User: The target is CsgH, a chaperone of curli-like amyloid fiber formation from an unclassified Rhizobium.

Target sequence: MRERLKLICLCTMASLWSSSLVSAEETTDQIVNGKISDPRIAECGVRISSGLIVPFLEANADFDGSYEIAVSKHSSSGTSQTRQTNQIKGGAMAVVQIAVDVPATAELDLQVSDKEGRMVCVLQQTVNLEAGPLRI

Starting minibinder: QKYYDSIEVTVPSEKDGNKAITFRIRVVAIKDDDGNITDYEATPELDGLDSPDLSDLNSSTEFEFSDKNGKDIYVRFDLNKTLKELLKKLQ

Structure prediction before any mutation:
């Protein structure tokens, strides 16, 4: 009975880029879109679920470049600064998950560049991070 | 244990049959017998690496934490350097 649904899931896992597709299937509470300045970029930004911060990119399959995500967090536990730099190869970025304790205020900075160093997506925004409506 | 701040990076490996490599840094509070937080530490973790070849990892992580009282706790990782150090411990 469920075997047909498993085969459909296996077909999606047969993609050479399946890791990014699995990440994209997760539900998020908030999406902060970056400012795109290049037609090779369809989408860029950050997904936020409570204290989980995940950058995303949808780009042409021949796009190569790099990105930098920086998160400056202020909460009752203190402050943190996280900076991650990765390559973008074949339109795909490495999956990064930054978790901070909540409630918090976070300053988000995402910069996506092509291989010539041209900025193609920028996001610079302060967000309030709330604890989810979790019980126990 | 509750983690305060963390970063998790998952990078596809082109060599080991496209097996992803996951690196994690998690900050954990250290408490005394009365439950007071006295320090923090980071616990690096590596998953998915069966036959490590670090030549293709081109990833950089910097992470800093200061507690609410202004006590600074520094956890800085260059991902390539950290993986090389972990591999030396396994040999």
């Amino acid at each position: 009975m469920r075997e047909r649904l498993k085969l459909i899931c296996l077909c999606t896992m047969a993609s050479l880029w399946s890791s990014s597709l699995v990440s994209a299937e997760e539900t998020t509470d908030q999406i902060v879109n970056g400012k795109i300045s290049d037609p090779r970029i369809a989408e860029c930004g950050v997904r936020i679920s409570s204290g989980l911060i995940v950058p995303f990119l949808e780009a042409n399959a021949d796009f190569d470049g790099s990105y930098e995500i920086a998160v400056s967090k202020h909460s009752s536990s203190g402050t943190s600064q996280t900076r991650q730099t990765n390559q973008i190869k074949g339109g795909a970025m490495a999956v990064v998950q930054i978790a901070v304790d909540v409630p918090a205020t976070a300053e988000l900075d995402l910069q996506v560049s092509d291989k010539e160093g041209r900025m193609v997506c920028v996001l610079q925004q302060t967000v309030n991070l709330e604890a989810g409506p979790l019980r126990i | 244990q509750k983690y305060y701040d963390s970063i998790e990076v998952t990078v596809p490996s082109e060599k080991d049959g496209n097996k992803a490599i996951t690196f994690r840094i998690r900050v954990v509070a250290i408490k005394d017998d009365d439950g007071n937080i006295t320090d923090y530490e980071a616990t690096p973790e590596l998953d998915g690496l069966d036959s490590p070849d670090l030549s293709d990892l081109n990833s950089s992580t910097e992470f800093e934490f200061s507690d609410k009282n202004g006590k600074d706790i520094y956890v800085r990782f260059d991902l390539n350097k950290t993986l090389k150090e972990l591999l030396k411990k396994l040999q």

Model: All structures and binding outcomes here are computed predictions, not measurements.

User: What does E62L/F65M do to the starting binder?

Model: Predicted affinity is far lower. Originally, binder E62 pairs its backbone with target R83, and binder F65 rests against target S77 and S80. The mutant cannot be placed reliably on the target, and neither mutation can be blamed individually.

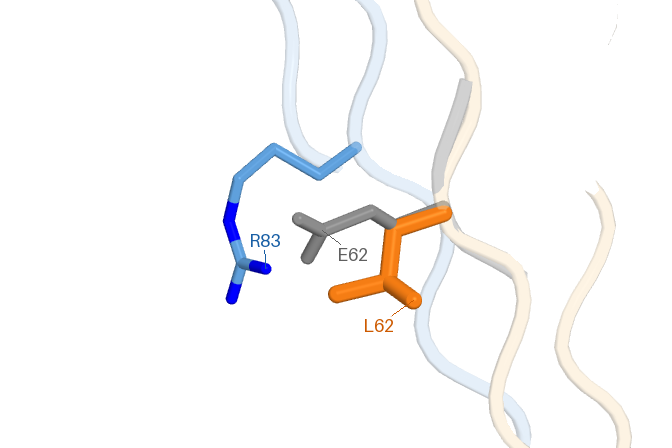
E62L is shown near target R83, with the old side chain gray, the new one orange and the target blue. In every panel, a dashed line is a polar contact in that particular model; the text counts only contacts that most of the models share.

User: What about D5E/K68E?

Model: Predicted binding is reduced. Binder D5 forms a salt bridge with target K73, touches V100, and hydrogen-bonds to S80 and the D101 backbone. The longer glutamate retains only target S80, suggesting that reach matters as well as charge. Binder E68 loses contact with target S76, and the pose shifts.

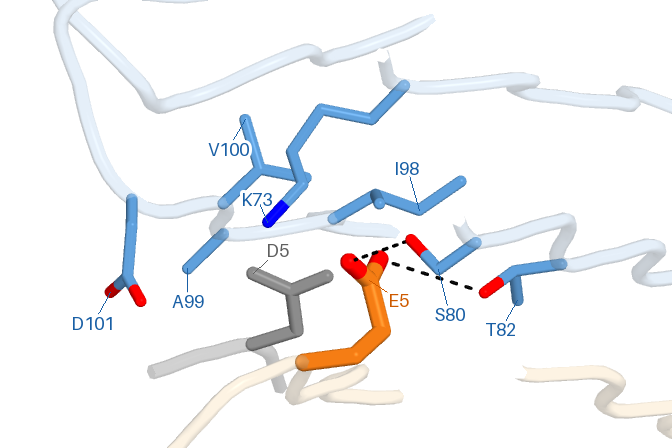
D5E is shown among target K73, S80, V100 and D101.

User: How does I7Q fare?

Model: It scores below the start. Binder I7, on strand 1, nestles against target T82, Q84, V96 and I98. Polar glutamine probably suits this partly hydrophobic patch poorly, though the mutant's position is too uncertain to show its contacts.

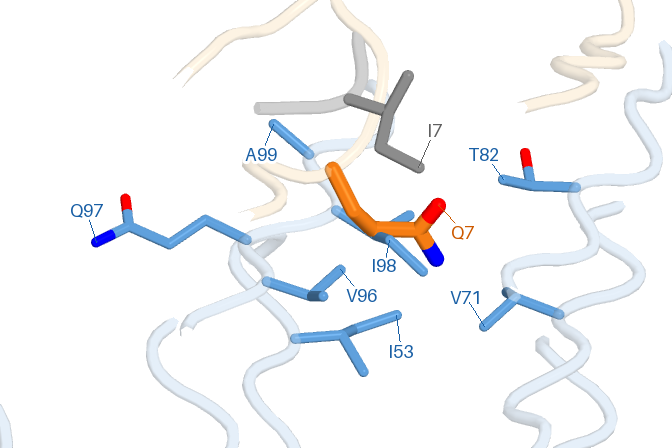
I7Q is laid onto the earlier pose beside target T82, V96 and I98.

User: And I7E/V9S?

Model: Predicted affinity decreases sharply, and no dependable binding arrangement emerges. Both original side chains touch target V96, so replacing them with charged and polar groups plausibly removes hydrophobic packing.

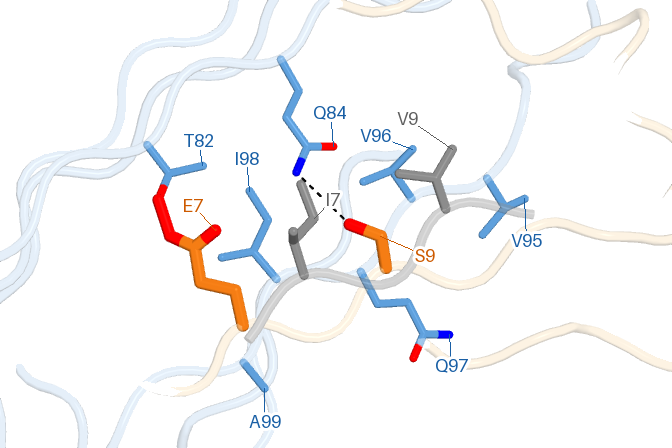
I7E/V9S appears with target T82, Q84, V96 and I98.

User: What happens with N58L?

Model: Predicted binding is essentially unchanged, so the start stays the best design so far. On binder strand 5, leucine still touches target Q87, and a backbone hydrogen bond replaces asparagine's bond to it. Binder D56 gains a salt bridge with target K89, without evident net benefit.

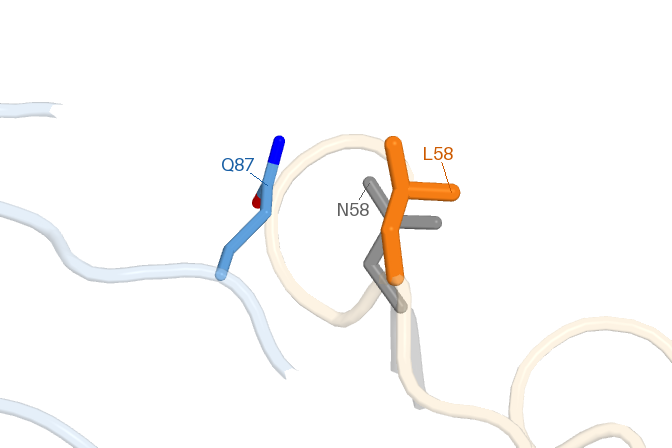
N58L is shown beside target Q87.

User: What does K68E do alone?

Model: It is computed to be unfavorable. This binder loop residue keeps its backbone bond to target S77 but stops touching S76. Elsewhere, binder I7 loses target V96, and binder S59 and S60 lose hydrogen bonds to target Q84, so the effect seems to spread beyond the loop.

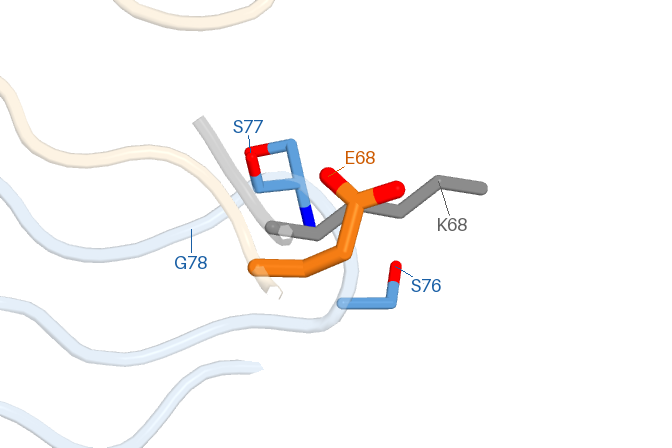
K68E appears with target S76, S77 and G78.

User: How about V9I/K68P?

Model: Predicted affinity is higher, making this the best design so far. Binder P68 gives up the backbone bond to target S77 but lies against S76, S77 and G78. The pose shifts, binder F65 reaches target G78, and binder I9 touches target Q84 instead of V96. This mutant alone cannot separate the two mutations.

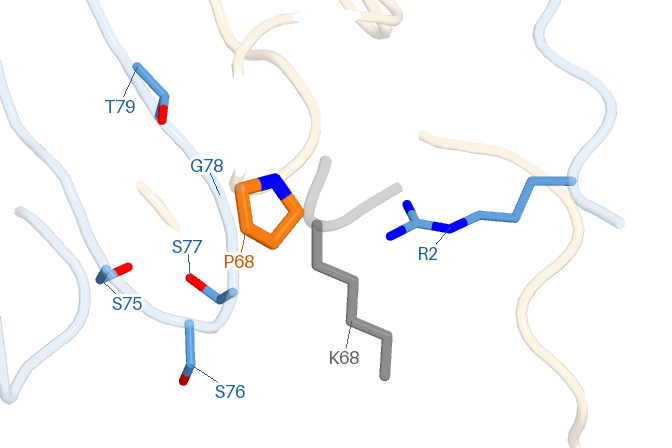
K68P is shown near target S76, S77 and G78, with the old binder laid onto the new pose.

User: What follows from I9V on that design?

Model: Predicted affinity increases. Binder V9 keeps target Q84 and recovers V96, suggesting that the smaller side chain fits better. This becomes the best design so far, carrying only K68P, which therefore accounts for the gain over the start. Proline's rigid ring may shape the binder loop to match the target.

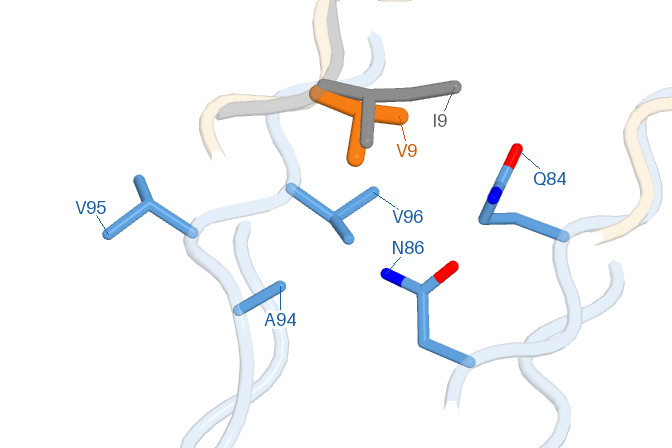
I9V appears with target Q84, N86 and V96.

User: What does S60T do?

Model: It scores far below the K68P design. Threonine preserves this strand 5 position's backbone bonds to target Q84 and T85. Elsewhere, binder K2 loses a salt bridge with target D101, and binder Y4 and E62 lose packing against target D101 and R83, respectively. The local contacts do not explain why one methyl group costs so much.

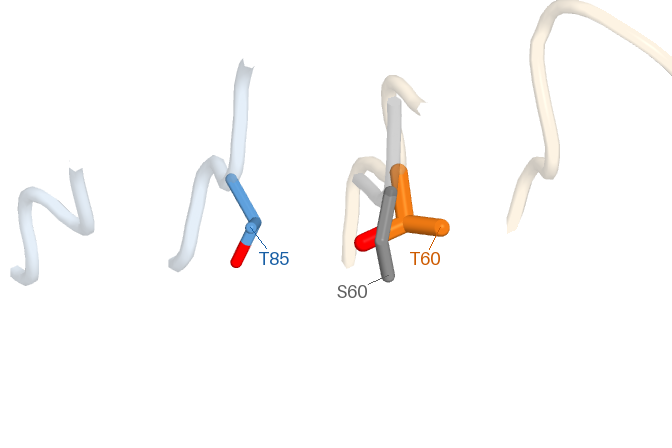
S60T is shown beside target T85.

User: And E8S?

Model: Predicted binding is greatly reduced. The backbone pairing with target Q97 survives, but binder K2 and Y4 lose their hold on target D101. Glutamate may help position strand 1 indirectly, though its contacts do not show how.

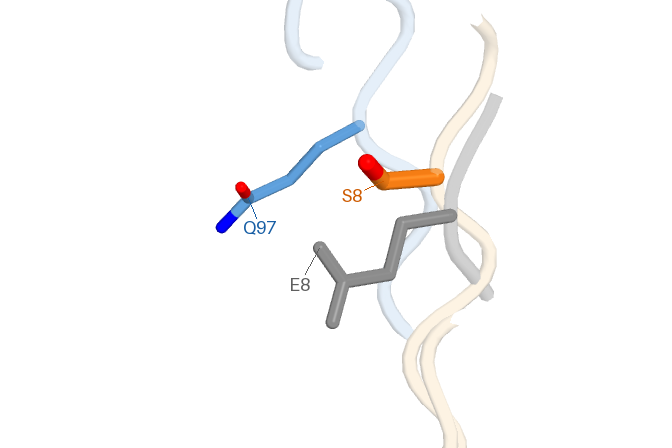
E8S appears next to target Q97.

User: How does K2L fare?

Model: Predicted affinity is much lower. Binder K2, in the N-terminal loop, forms a salt bridge with target D101 that uncharged leucine cannot make. That is a likely cause, although the mutant yields no trustworthy pose to inspect.

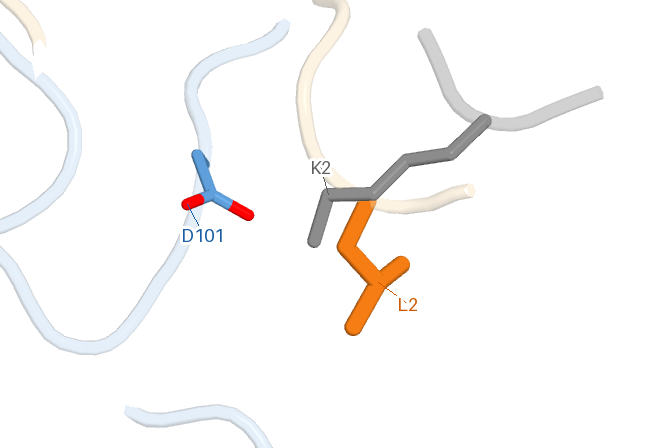
K2L is laid onto the earlier pose near target D101.

User: What about I7A?

Model: It is computed to be strongly unfavorable. Alanine only grazes target T82, Q84, Q97 and I98, and no longer reaches V96. Binder K2 and Y4 also lose target D101. Being nonpolar is apparently insufficient without the bulk to cover this patch.

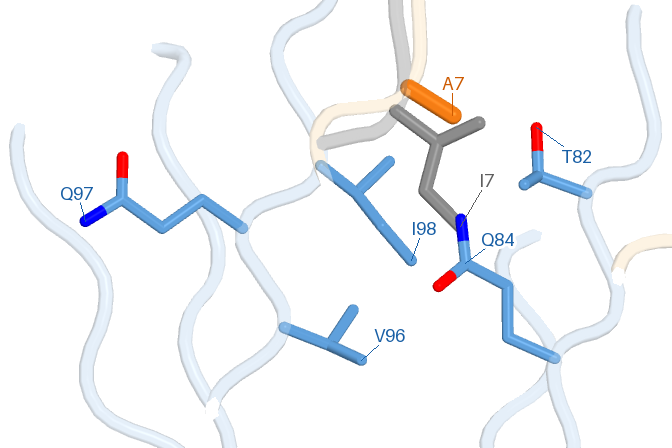
I7A is shown among target T82, Q84, V96 and I98.

User: What happens with Q1Y/S60T?

Model: Predicted affinity decreases steeply. Neither residue at binder position 1 has a lasting target contact. Binder T60 keeps its backbone bond to target T85 but loses that to Q84, and binder K2's salt bridge disappears. The result resembles S60T alone.

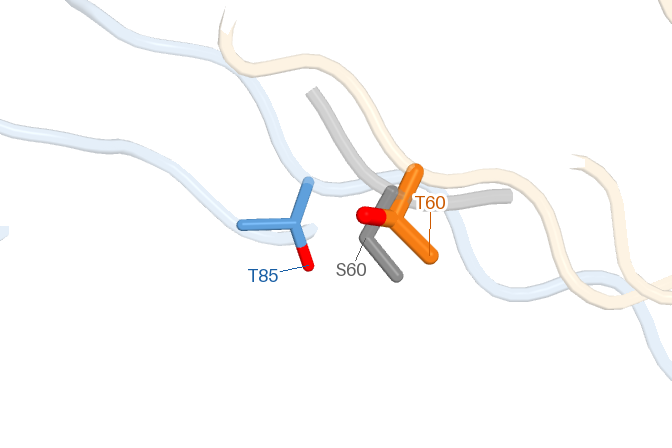
S60T appears by target T85, with the old binder laid onto the new pose.

User: And V11F/S66T?

Model: This mutant scores below the best design so far. Binder F11 reaches target N86 and A94, where valine has no steady contact, and binder T66 retains the backbone bond to target T79. Binder E62 and P68 lose packing against target R83 and S76, respectively, which may outweigh the additions.

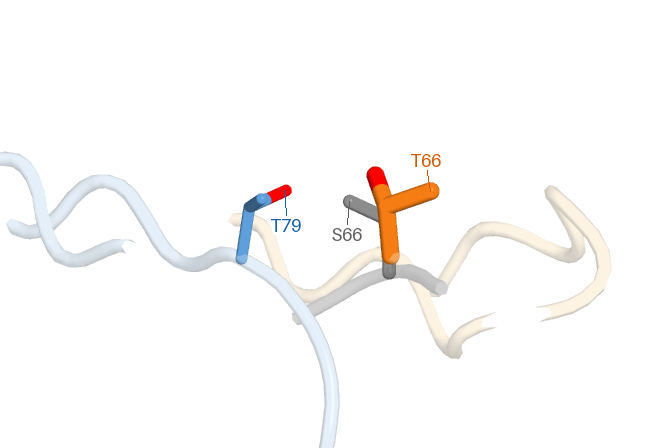
S66T is shown beside target T79.

User: What does Q1Y do alone?

Model: Predicted binding is markedly reduced. Tyrosine, like glutamine, makes no persistent target contact, yet nearby binder Y4 loses its backbone bond and packing with target D101. The aromatic ring may unsettle the binder's N-terminus.

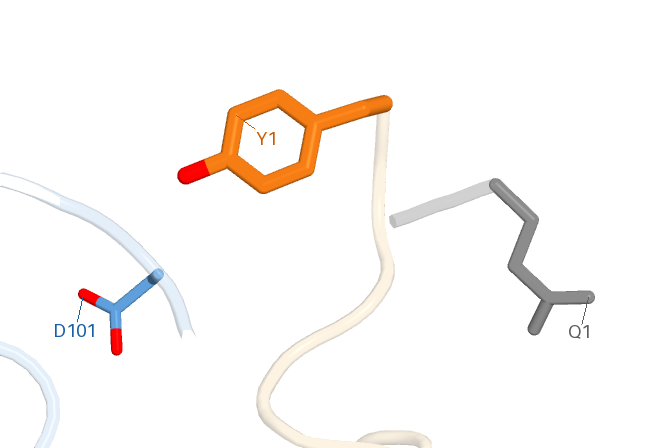
Q1Y appears with target D101, with the old binder laid onto the new pose.

User: How does N58L fare with K68P present?

Model: Predicted affinity is far lower. Leucine touches target Q87 as asparagine does, but binder K2 loses its salt bridge, and binder Y4 and D5 lose packing against target D101 and S80, respectively. The cause of these distant changes is unclear. A mutation that is neutral in one design can be costly in a near-identical one.

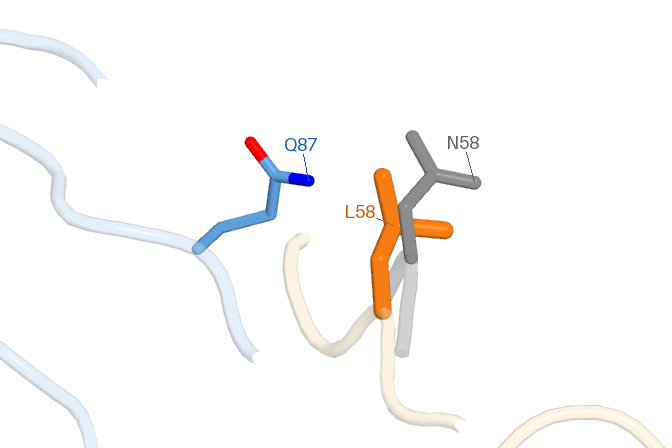
N58L is drawn with target Q87.

User: What about V11F/P12T?

Model: The pair is computed to be highly unfavorable. Neither original residue steadily touches the target, whereas binder F11 meets target V96 and binder T12 meets target V95. The pose shifts, binder E8 gains a backbone bond to target A99, and binder K2 and Y4 lose target D101. Strand 1 may be slipping into a poorer alignment.

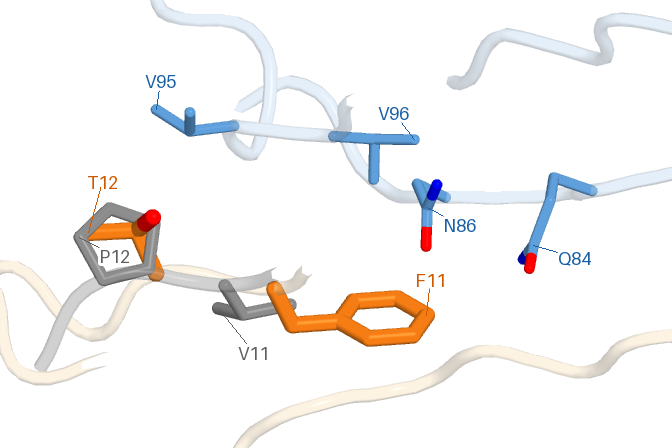
V11F/P12T is shown near target V95 and V96, with the old binder laid onto the new pose.

User: What does S60T/S66T do?

Model: Predicted affinity decreases. Both threonines keep the serines' backbone bonds, to target Q84, T85 and T79, but binder K2's salt bridge and some packing by binder Y4 and E62 are lost. The drop is smaller than with S60T alone, for reasons the contacts leave open.

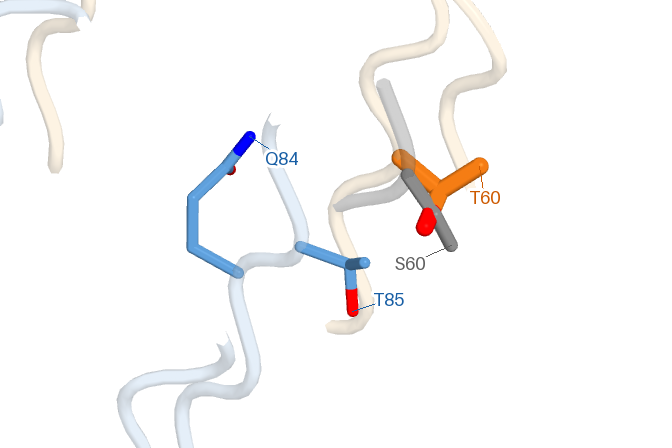
S60T appears with target Q84 and T85.

User: And K2N?

Model: It scores far below the best design so far. Asparagine loses the salt bridge to target D101 and finds no stable replacement, while binder Y4, E62 and F65 lose some packing. Together with K2L, this suggests that lysine's charge and reach matter.

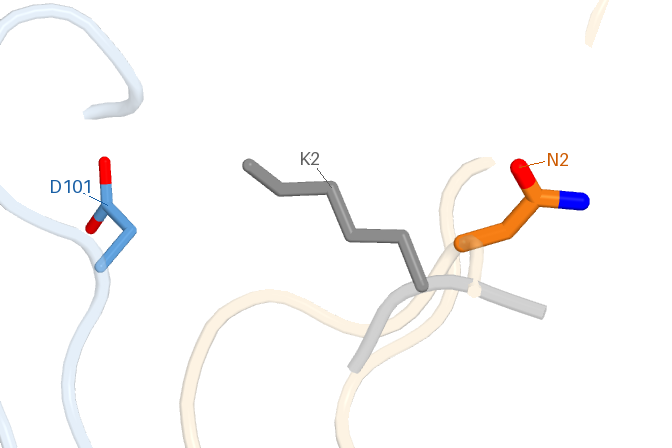
K2N is shown with target D101.

User: Which design is best overall, and what does this target want?

Model: The best is the starting binder with K68P alone, which has much higher predicted affinity than the start and a confidently modelled interface.

Final sequence: QKYYDSIEVTVPSEKDGNKAITFRIRVVAIKDDDGNITDYEATPELDGLDSPDLSDLNSSTEFEFSDPNGKDIYVRFDLNKTLKELLKKLQ

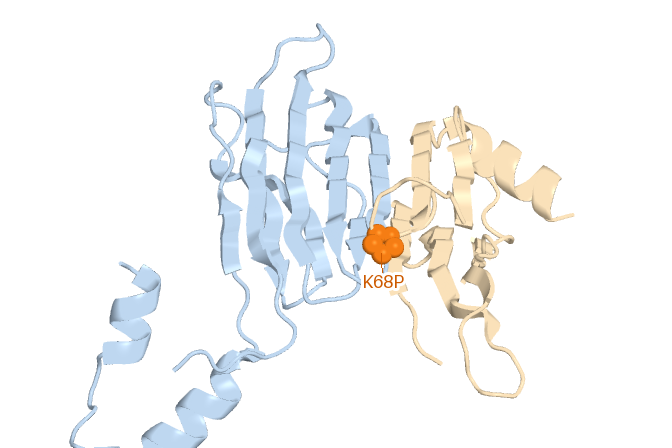
The whole final complex shows the target in pale blue, the binder in pale orange and the K68P side chain as orange spheres.

The predictions favor two binder strands pairing backbone to backbone with the target. Binder Y4, S6, E8 and T10 pair with target D101, A99, Q97 and V95, while binder S60, E62, E64 and S66 pair with target T85, R83, Q81 and T79.

Among binder side chains, they favor a bulky hydrophobic I7 against target V96 and I98, a compact V9 beside it, and proline at 68 against target S76 and G78. They also favor a positive K2 facing target D101. Binder D5 and E62 supply negative charges for target K73 and R83, though neither is mutated alone.

The predictions argue against small or polar residues at binder position 7, uncharged ones at 2, and glutamate at 68. They also disfavor Q1Y, E8S, S60T and N58L in the K68P design, even though direct contacts there hardly change. Both mutants containing V11F add contacts yet score lower, so preserving the existing strand pairing and packing appears to matter more than enlarging the interface.